Substitutions in a minibinder against a Deinococcus response regulator

The target is a response regulator from Deinococcus.

Target sequence: MMPQSLSILLVDDNPADLMLAREVFESHEDWVNVASCSSGNEAISHLKDPNYALPDVVITDLNMPSMTGLDVIRAIKSDPELRHIPVVVLSTSDAPDQIEQAYNLHATSYMVKATGFSEFVDQIEAFLNFWRCSKLARRERQSLDTATL

Starting binder: MKTIKEQVREALNSSEFNIIDIIPFEEYGINITEVKLLYKDREHLNRVMISAMKRLSDVPPQSGVRIDLIMVKQ

Co-folded model of the target and the binder:
């Protein structure tokens, strides 16, 4: 059991997709903490609220009304206090121009939702383990720097 | 000592990967390496992404480098 958790902000306006993705992430609740937002505006308000700790990773869908996932990426990456946070797209779309647009806005990764449940679970488990290992690298470096100072 | 490029190439040493580029840089006080991989279609993209994440998961703890996977269509 990992003593440290991975904190995720999940952004998706579709209630069914939000619930499904959240349930899969929370099946690993012993080391995954998920906060969810149903709109891009809610996500940005959450990220800028000093009462909430910043997430380790933001996961966003693209096709949302008003403030799209591309707008969420742009808002995060243009804010000096937020731009260090990895932003991963999780979308049903594999359109090459949408993938390219996300990377041009400095999205960290683009994942296309697997259509089968077991494949989706495999996709999410690979994602979670990858980012957990990435977080451990960052925390180890910060601890060494702090101890030296 | 192995460079980050060598570590990535070693981890992805399989015919299933077509590596376009491996680009190390520093930003936000963090060492980041972009790994650009080719994909053909939706199913190949998902398979390559999952496989790459599994193979690369030990690289960040060993190197202190964050890996960003960039998928590029063939």
């Amino acid at each position: 059991m990992m003593p440290q958790s991975l904190s995720i902000l999940l952004v998706d306006d579709n209630p069914a997709d939000l619930m499904l993705a959240r349930e899969v992430f929370e099946s690993h609740e012993d080391w995954v903490n998920v906060a969810s937002c149903s709109s891009g505006n809610e996500a940005i308000s959450h990220l800028k609220d000093p009462n909430y700790a910043l997430p380790d990773v933001v996961i966003t869908d693209l096709n949302m009304p008003s403030m799209t996932g591309l707008d969420v990426i742009r808002a995060i990456k243009s804010d000096p206090e937020l731009r260090h946070i990895p932003v991963v797209v999780l979308s049903t779309s594999d359109a090459p121009d949408q993938i390219e647009q996300a990377y041009n806005l400095h999205a960290t990764s683009y994942m296309v939702k697997a259509t089968g449940f077991s494949e989706f679970v495999d996709q999410i488990e690979a994602f979670l383990n990858f980012w957990r290992c990435s977080k451990l690298a960052r925390r180890e470096r910060q601890s060494l720097d702090t101890a030296t100072l | 000592m192995k460079t980050i490029k060598e570590q990535v190439r070693e981890a992805l040493n399989s015919s299933e990967f077509n590596i376009i580029d491996i680009i190390p840089f520093e930003e936000y006080g963090i060492n980041i390496t972009e790994v650009k991989l080719l994909y053909k279609d939706r199913e190949h993209l998902n398979r390559v992404m999952i496989s790459a994440m599994k193979r690369l998961s030990d690289v960040p703890p060993q190197s202190g480098v964050r890996i960003d996977l960039i998928m590029v269509k063939q």

All structures and binding outcomes here are computational predictions, and none has been measured.

Round 1. The substitution R66K alters the binder's third strand, where arginine hydrogen-bonds to the backbone of target H84 and rests against P86 and W131. The variant is predicted to be a far weaker binder than the parent sequence (the best design so far), which is kept. Lysine loses the hydrogen bond and only grazes the target. Charge alone probably cannot replace arginine's reach and flat guanidinium group.

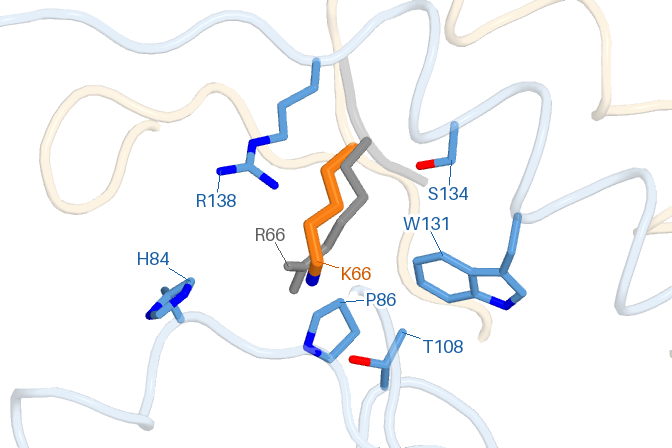
R66K near target H84, P86 and W131, with the old side chain gray, the new one orange and target residues blue. Throughout, dashed lines are the polar contacts of just the one model drawn; the text counts only contacts that most of the models share.

Round 2. Y28W changes a loop residue lying against target R83 and H84, and L69T a third-strand residue whose backbone bonds to target Y103 and S109. Predicted binding strength persists, and neither substitution is adopted. Tryptophan keeps the loop contacts, while threonine retains the bond to Y103 but not to S109, apparently at little net cost.

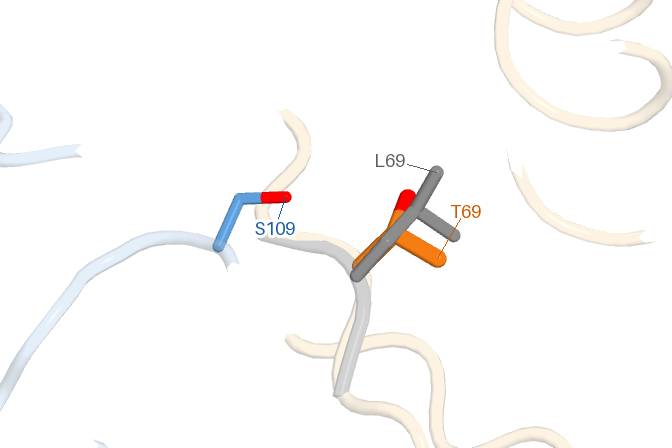
L69T beside target S109.

Round 3. N46V and M53I both fall in the second helix. N46 hydrogen-bonds to the backbone of target V112, and M53 nestles against target A126, F127 and F130. Predicted binding trails far behind that of the parent sequence, and the pair is dropped. No reliable bound arrangement emerges. Both new side chains are β-branched and may suit the helix poorly, but their effects cannot be separated.

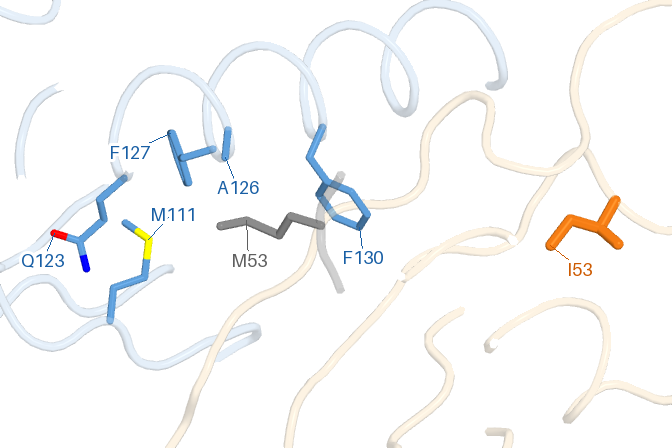
M53I laid onto the earlier design's pose, near target A126, F127 and F130.

Round 4. K54R replaces a second-helix lysine that forms a salt bridge with target D122 and touches A126. The variant is predicted to bind about as well as the parent sequence, which stays. Arginine only brushes these residues, suggesting that the salt bridge contributes little.

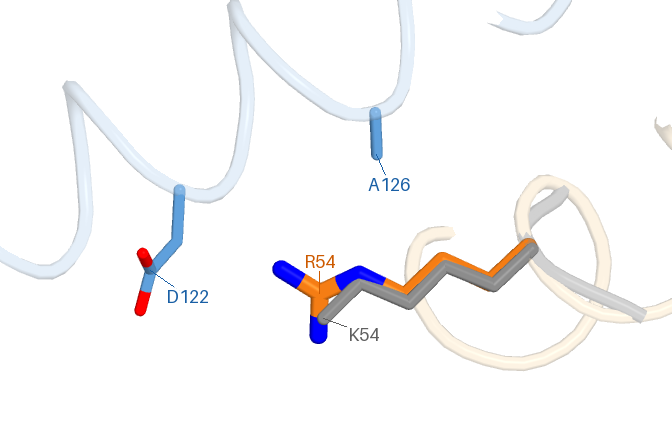
K54R with target D122 and A126.

Round 5. N46I and M53W return to the helix positions that meet target V112 and the patch around F127 and F130. Predicted binding strength shrinks sharply, and both are discarded. Again the complex cannot be modelled with confidence. Flexible methionine may fit the patch better than a branched or bulky residue, although the change at 46 could equally be responsible.

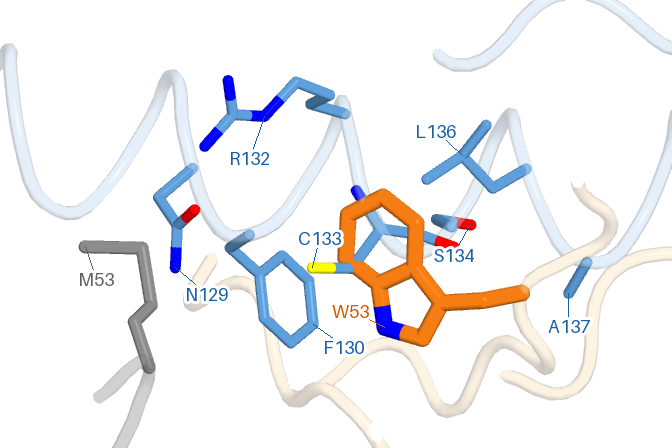
M53W laid onto the earlier design's pose, near target N129, F130 and C133.

Round 6. Y39F alters a second-strand residue at the fringe of target P96 and I99, and D68P a third-strand residue touching target T108. Computed binding falls far short of that of the parent sequence, so neither is kept. F39 settles against I99 and P68 still meets T108, but binder Y28 and P61 lose contacts. Proline, which lacks a backbone NH, may distort the strand, though it is not tested alone.

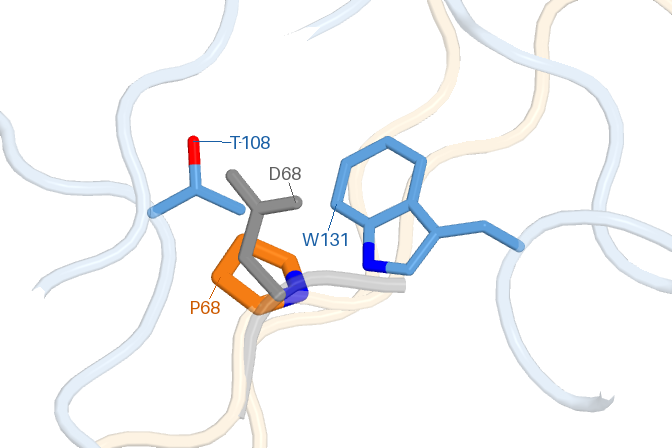
D68P with target T108 and W131.

Round 7. P60S changes a second-helix residue touching target S134, and M71H a third-strand residue whose backbone bonds to target Y103. The variant is predicted to be a weaker binder than the parent sequence and is set aside. S60 gains target F130 and K135, while H71 trades the Y103 bond for contact with P96. The binder shifts, drawing its R66 away from target P86 and W131, which may outweigh the gains.

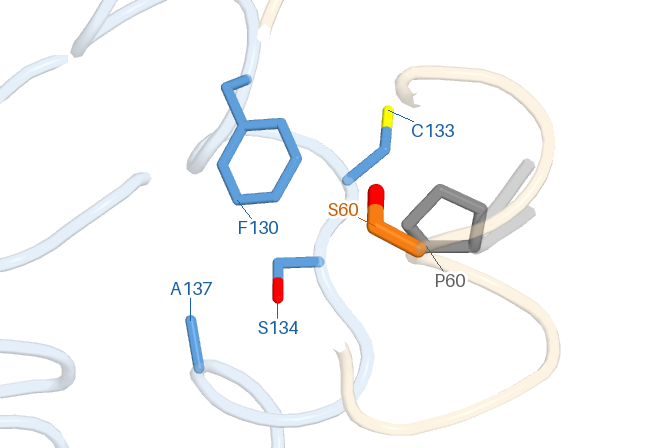
P60S among target F130, C133 and S134.

Round 8. P60Q alone replaces the same proline beside target S134. Predicted binding strength grows, and this variant becomes the parent sequence. Glutamine hydrogen-bonds to the backbone of target F130 and lies along F130, C133 and S134, while binder S57 and L69 gain contacts. A long, neutral hydrogen-bond donor appears to suit the end of this target helix, even though the backbone bond between binder L69 and target Y103 is lost.

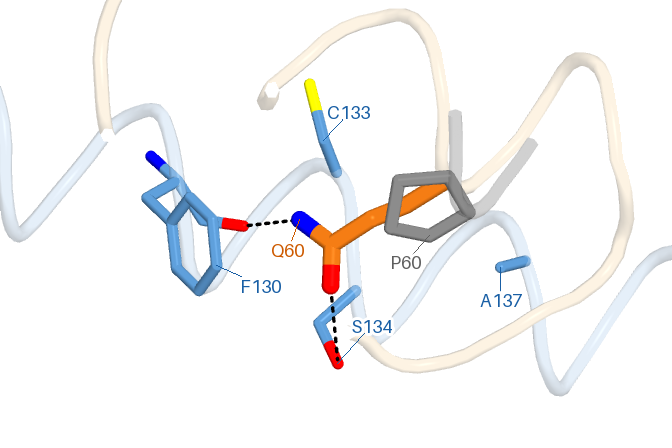
P60Q among target F130, C133 and S134.

Round 9. V65I enlarges a loop residue that scarcely reaches target A137. Predicted binding resembles that of the parent sequence, so valine stays. Isoleucine remains just as peripheral, and its extra carbon probably finds nothing to bury against.

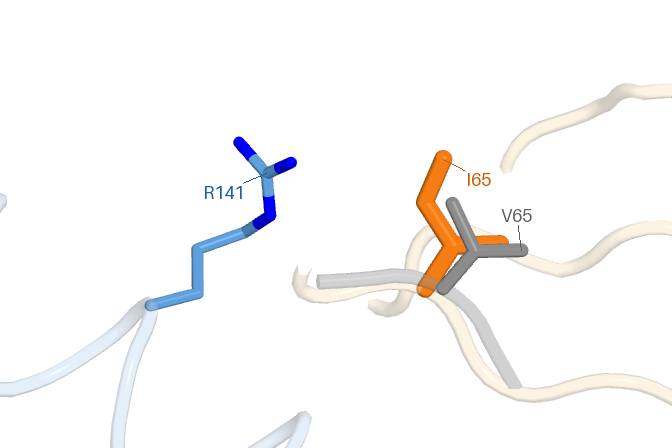
V65I near target R141.

Round 10. L56F replaces a second-helix leucine in glancing contact with target F130. The variant is predicted to be a weaker binder than the parent sequence and is not retained. The new ring does meet F130, but binder Q60 loses its hydrogen bond to that residue's backbone, and binder S57 leaves target C133. The added bulk may displace more useful neighbors.

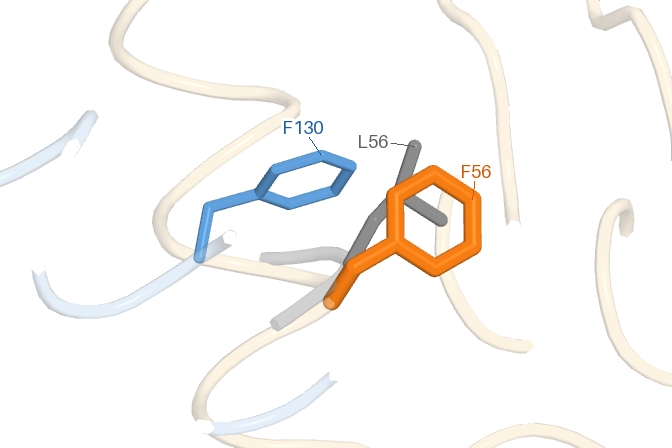
L56F beside target F130.

Round 11. K54R and P61K alter the second helix, where K54 pairs with target D122 and P61 touches target C133. Predicted binding strength holds steady, and the parent sequence is unchanged. This time arginine keeps the salt bridge, while K61 meets target L136 instead of C133. These look like roughly even exchanges.

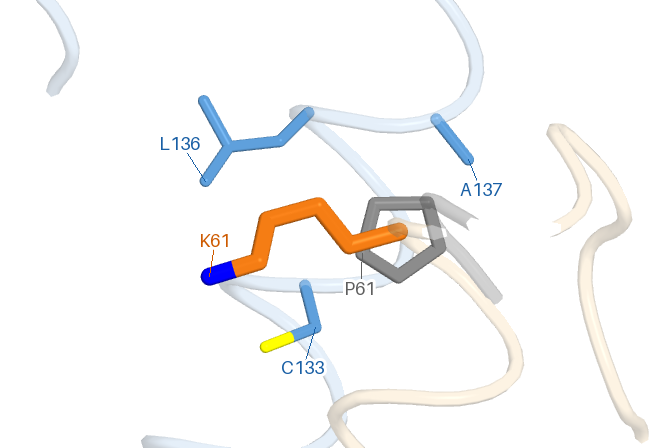
P61K near target C133, L136 and A137.

Round 12. Q60V replaces the glutamine bonded to the backbone of target F130, and R66T the arginine resting on target W131. Predicted binding lags far behind that of the parent sequence, and both are rejected. Valine touches C133 and S134 but loses the hydrogen bond, and threonine meets target R138 instead of W131. Rounds 1 and 8 suggest that both shortened side chains contribute.

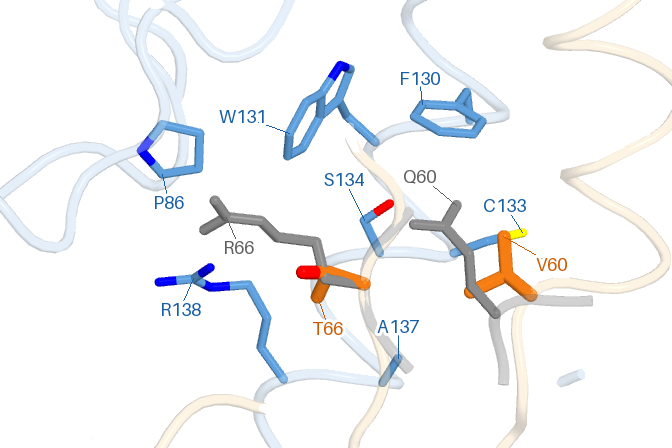
Q60V and R66T near target F130, W131, C133, S134 and R138.

Round 13. L45F changes a second-helix leucine touching target V112, while P61K again replaces the proline against target C133. The variant is predicted to be a stronger binder than the parent sequence and takes its place, carrying both substitutions forward. F45 spreads across target Y110, M111 and V112, K61 makes a backbone-to-backbone hydrogen bond with C133, and binder I30 gains target K135 through A137. Since P61K brought no gain in round 11, the ring's broader hydrophobic contact is the likelier cause, but L45F is never tested alone.

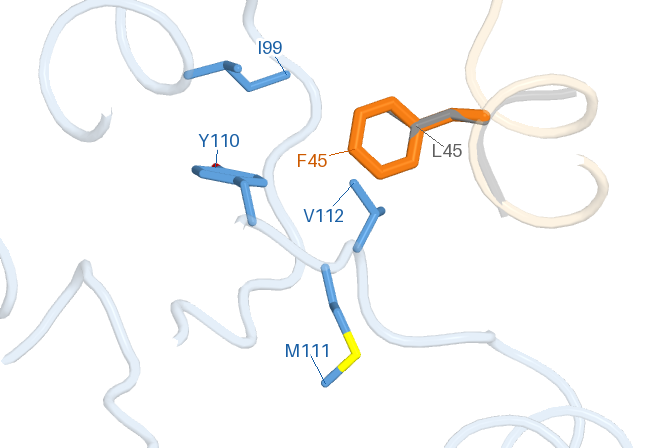
L45F with target Y110, M111 and V112.

Round 14. Q60K replaces the helix glutamine that now hydrogen-bonds to both target S134 and the F130 backbone. Predicted binding strength shrinks, so glutamine stays. Lysine reproduces these contacts, which therefore do not explain the decline. Nearby binder S57, however, loses its hold on target N129, F130 and C133, perhaps because a charged neighbor fits less well.

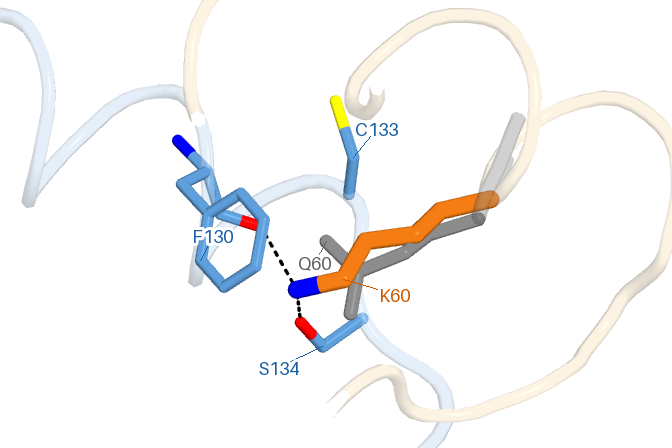
Q60K among target F130, C133 and S134.

Round 15. I67V trims a third-strand residue lying against target F130. Computed binding resembles that of the parent sequence, which is retained. Valine still reaches F130, so the missing carbon seems dispensable.

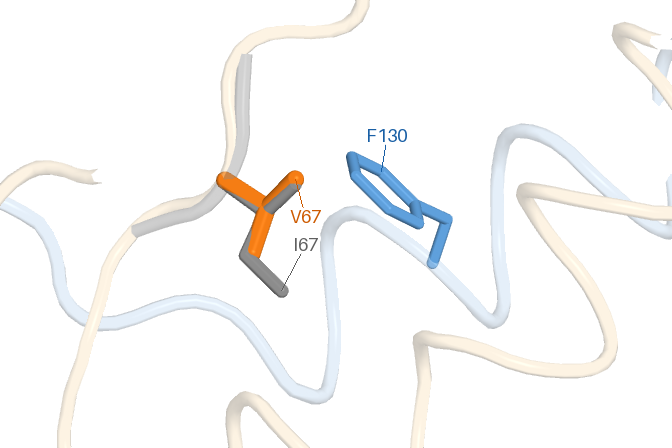
I67V beside target F130.

Round 16. Y28M replaces the loop tyrosine, which lies against target R83 and H84 and now hydrogen-bonds to the R83 backbone. D68M replaces the strand aspartate at target T108. The variant is predicted to be a weaker binder than the parent sequence, and neither is kept. Both methionines preserve the packing, but the R83 bond disappears, as do the K61 backbone bond and part of binder I30's contact. Losing the aromatic ring may matter, since tryptophan was tolerated in round 2, though D68M could share the blame.

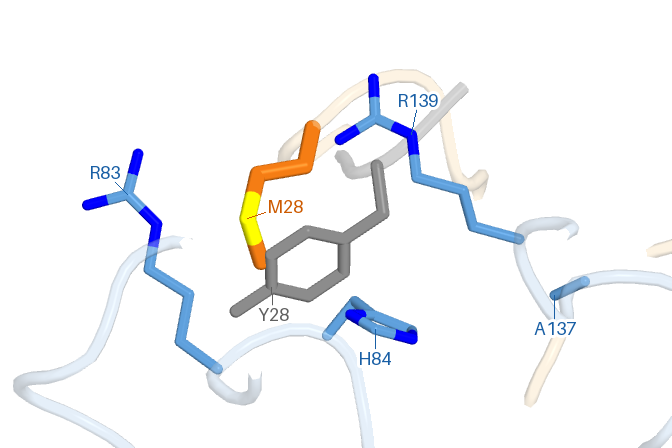
Y28M near target R83 and H84.

Round 17. N46L replaces the helix asparagine bonded to the backbone of target V112, and I67L the strand isoleucine at target F130. Predicted binding strength persists, and the parent sequence stands. L46 exchanges the hydrogen bond for contact with target A114 and E119, while L67 only skims F130. The losses in rounds 3 and 5 therefore more likely reflect position 53 or β-branching at 46 than the missing bond.

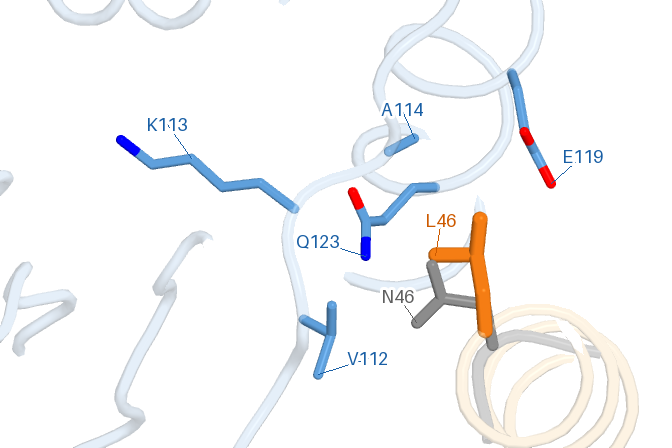
N46L near target V112, A114 and E119.

The best design is that of round 13, carrying L45F, P60Q and P61K, and it is predicted to bind far more strongly than the start.

Final binder: MKTIKEQVREALNSSEFNIIDIIPFEEYGINITEVKLLYKDREHFNRVMISAMKRLSDVQKQSGVRIDLIMVKQ

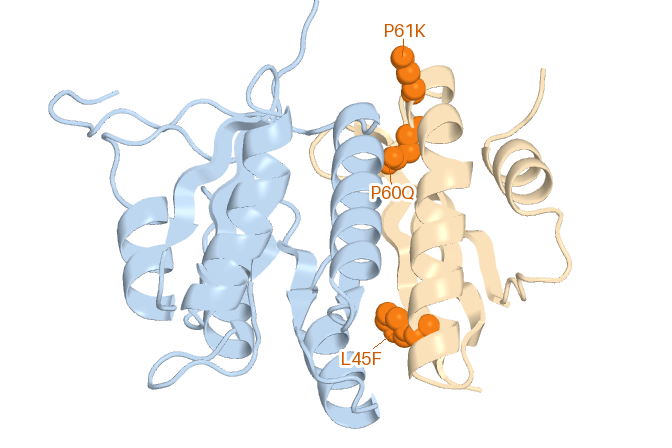
The final complex, with the target pale blue, the binder pale orange and side chains that differ from the start shown as orange spheres.

Against this target, the predictions favor a binder whose second helix covers the Y110 to V112 strand and the surface around F130, with its third strand alongside Y103 and T108. On the binder helix, they favor an aromatic ring at 45, probably flexible methionine at 53, and glutamine at 60, supported by S57. Binder R42 bonds to the target backbone at T92 and K113 but was never varied. Elsewhere, they favor arginine at 66 against target W131 and, tentatively, an aromatic residue at 28 against R83 and H84. Binder positions 54, 65 and 67 tolerate conservative changes. The predictions disfavor lysine at 60, a shorter side chain at 66 and phenylalanine at 56. From paired substitutions only, they also caution against proline at 68 and against combining β-branching at 46 with replacement of M53.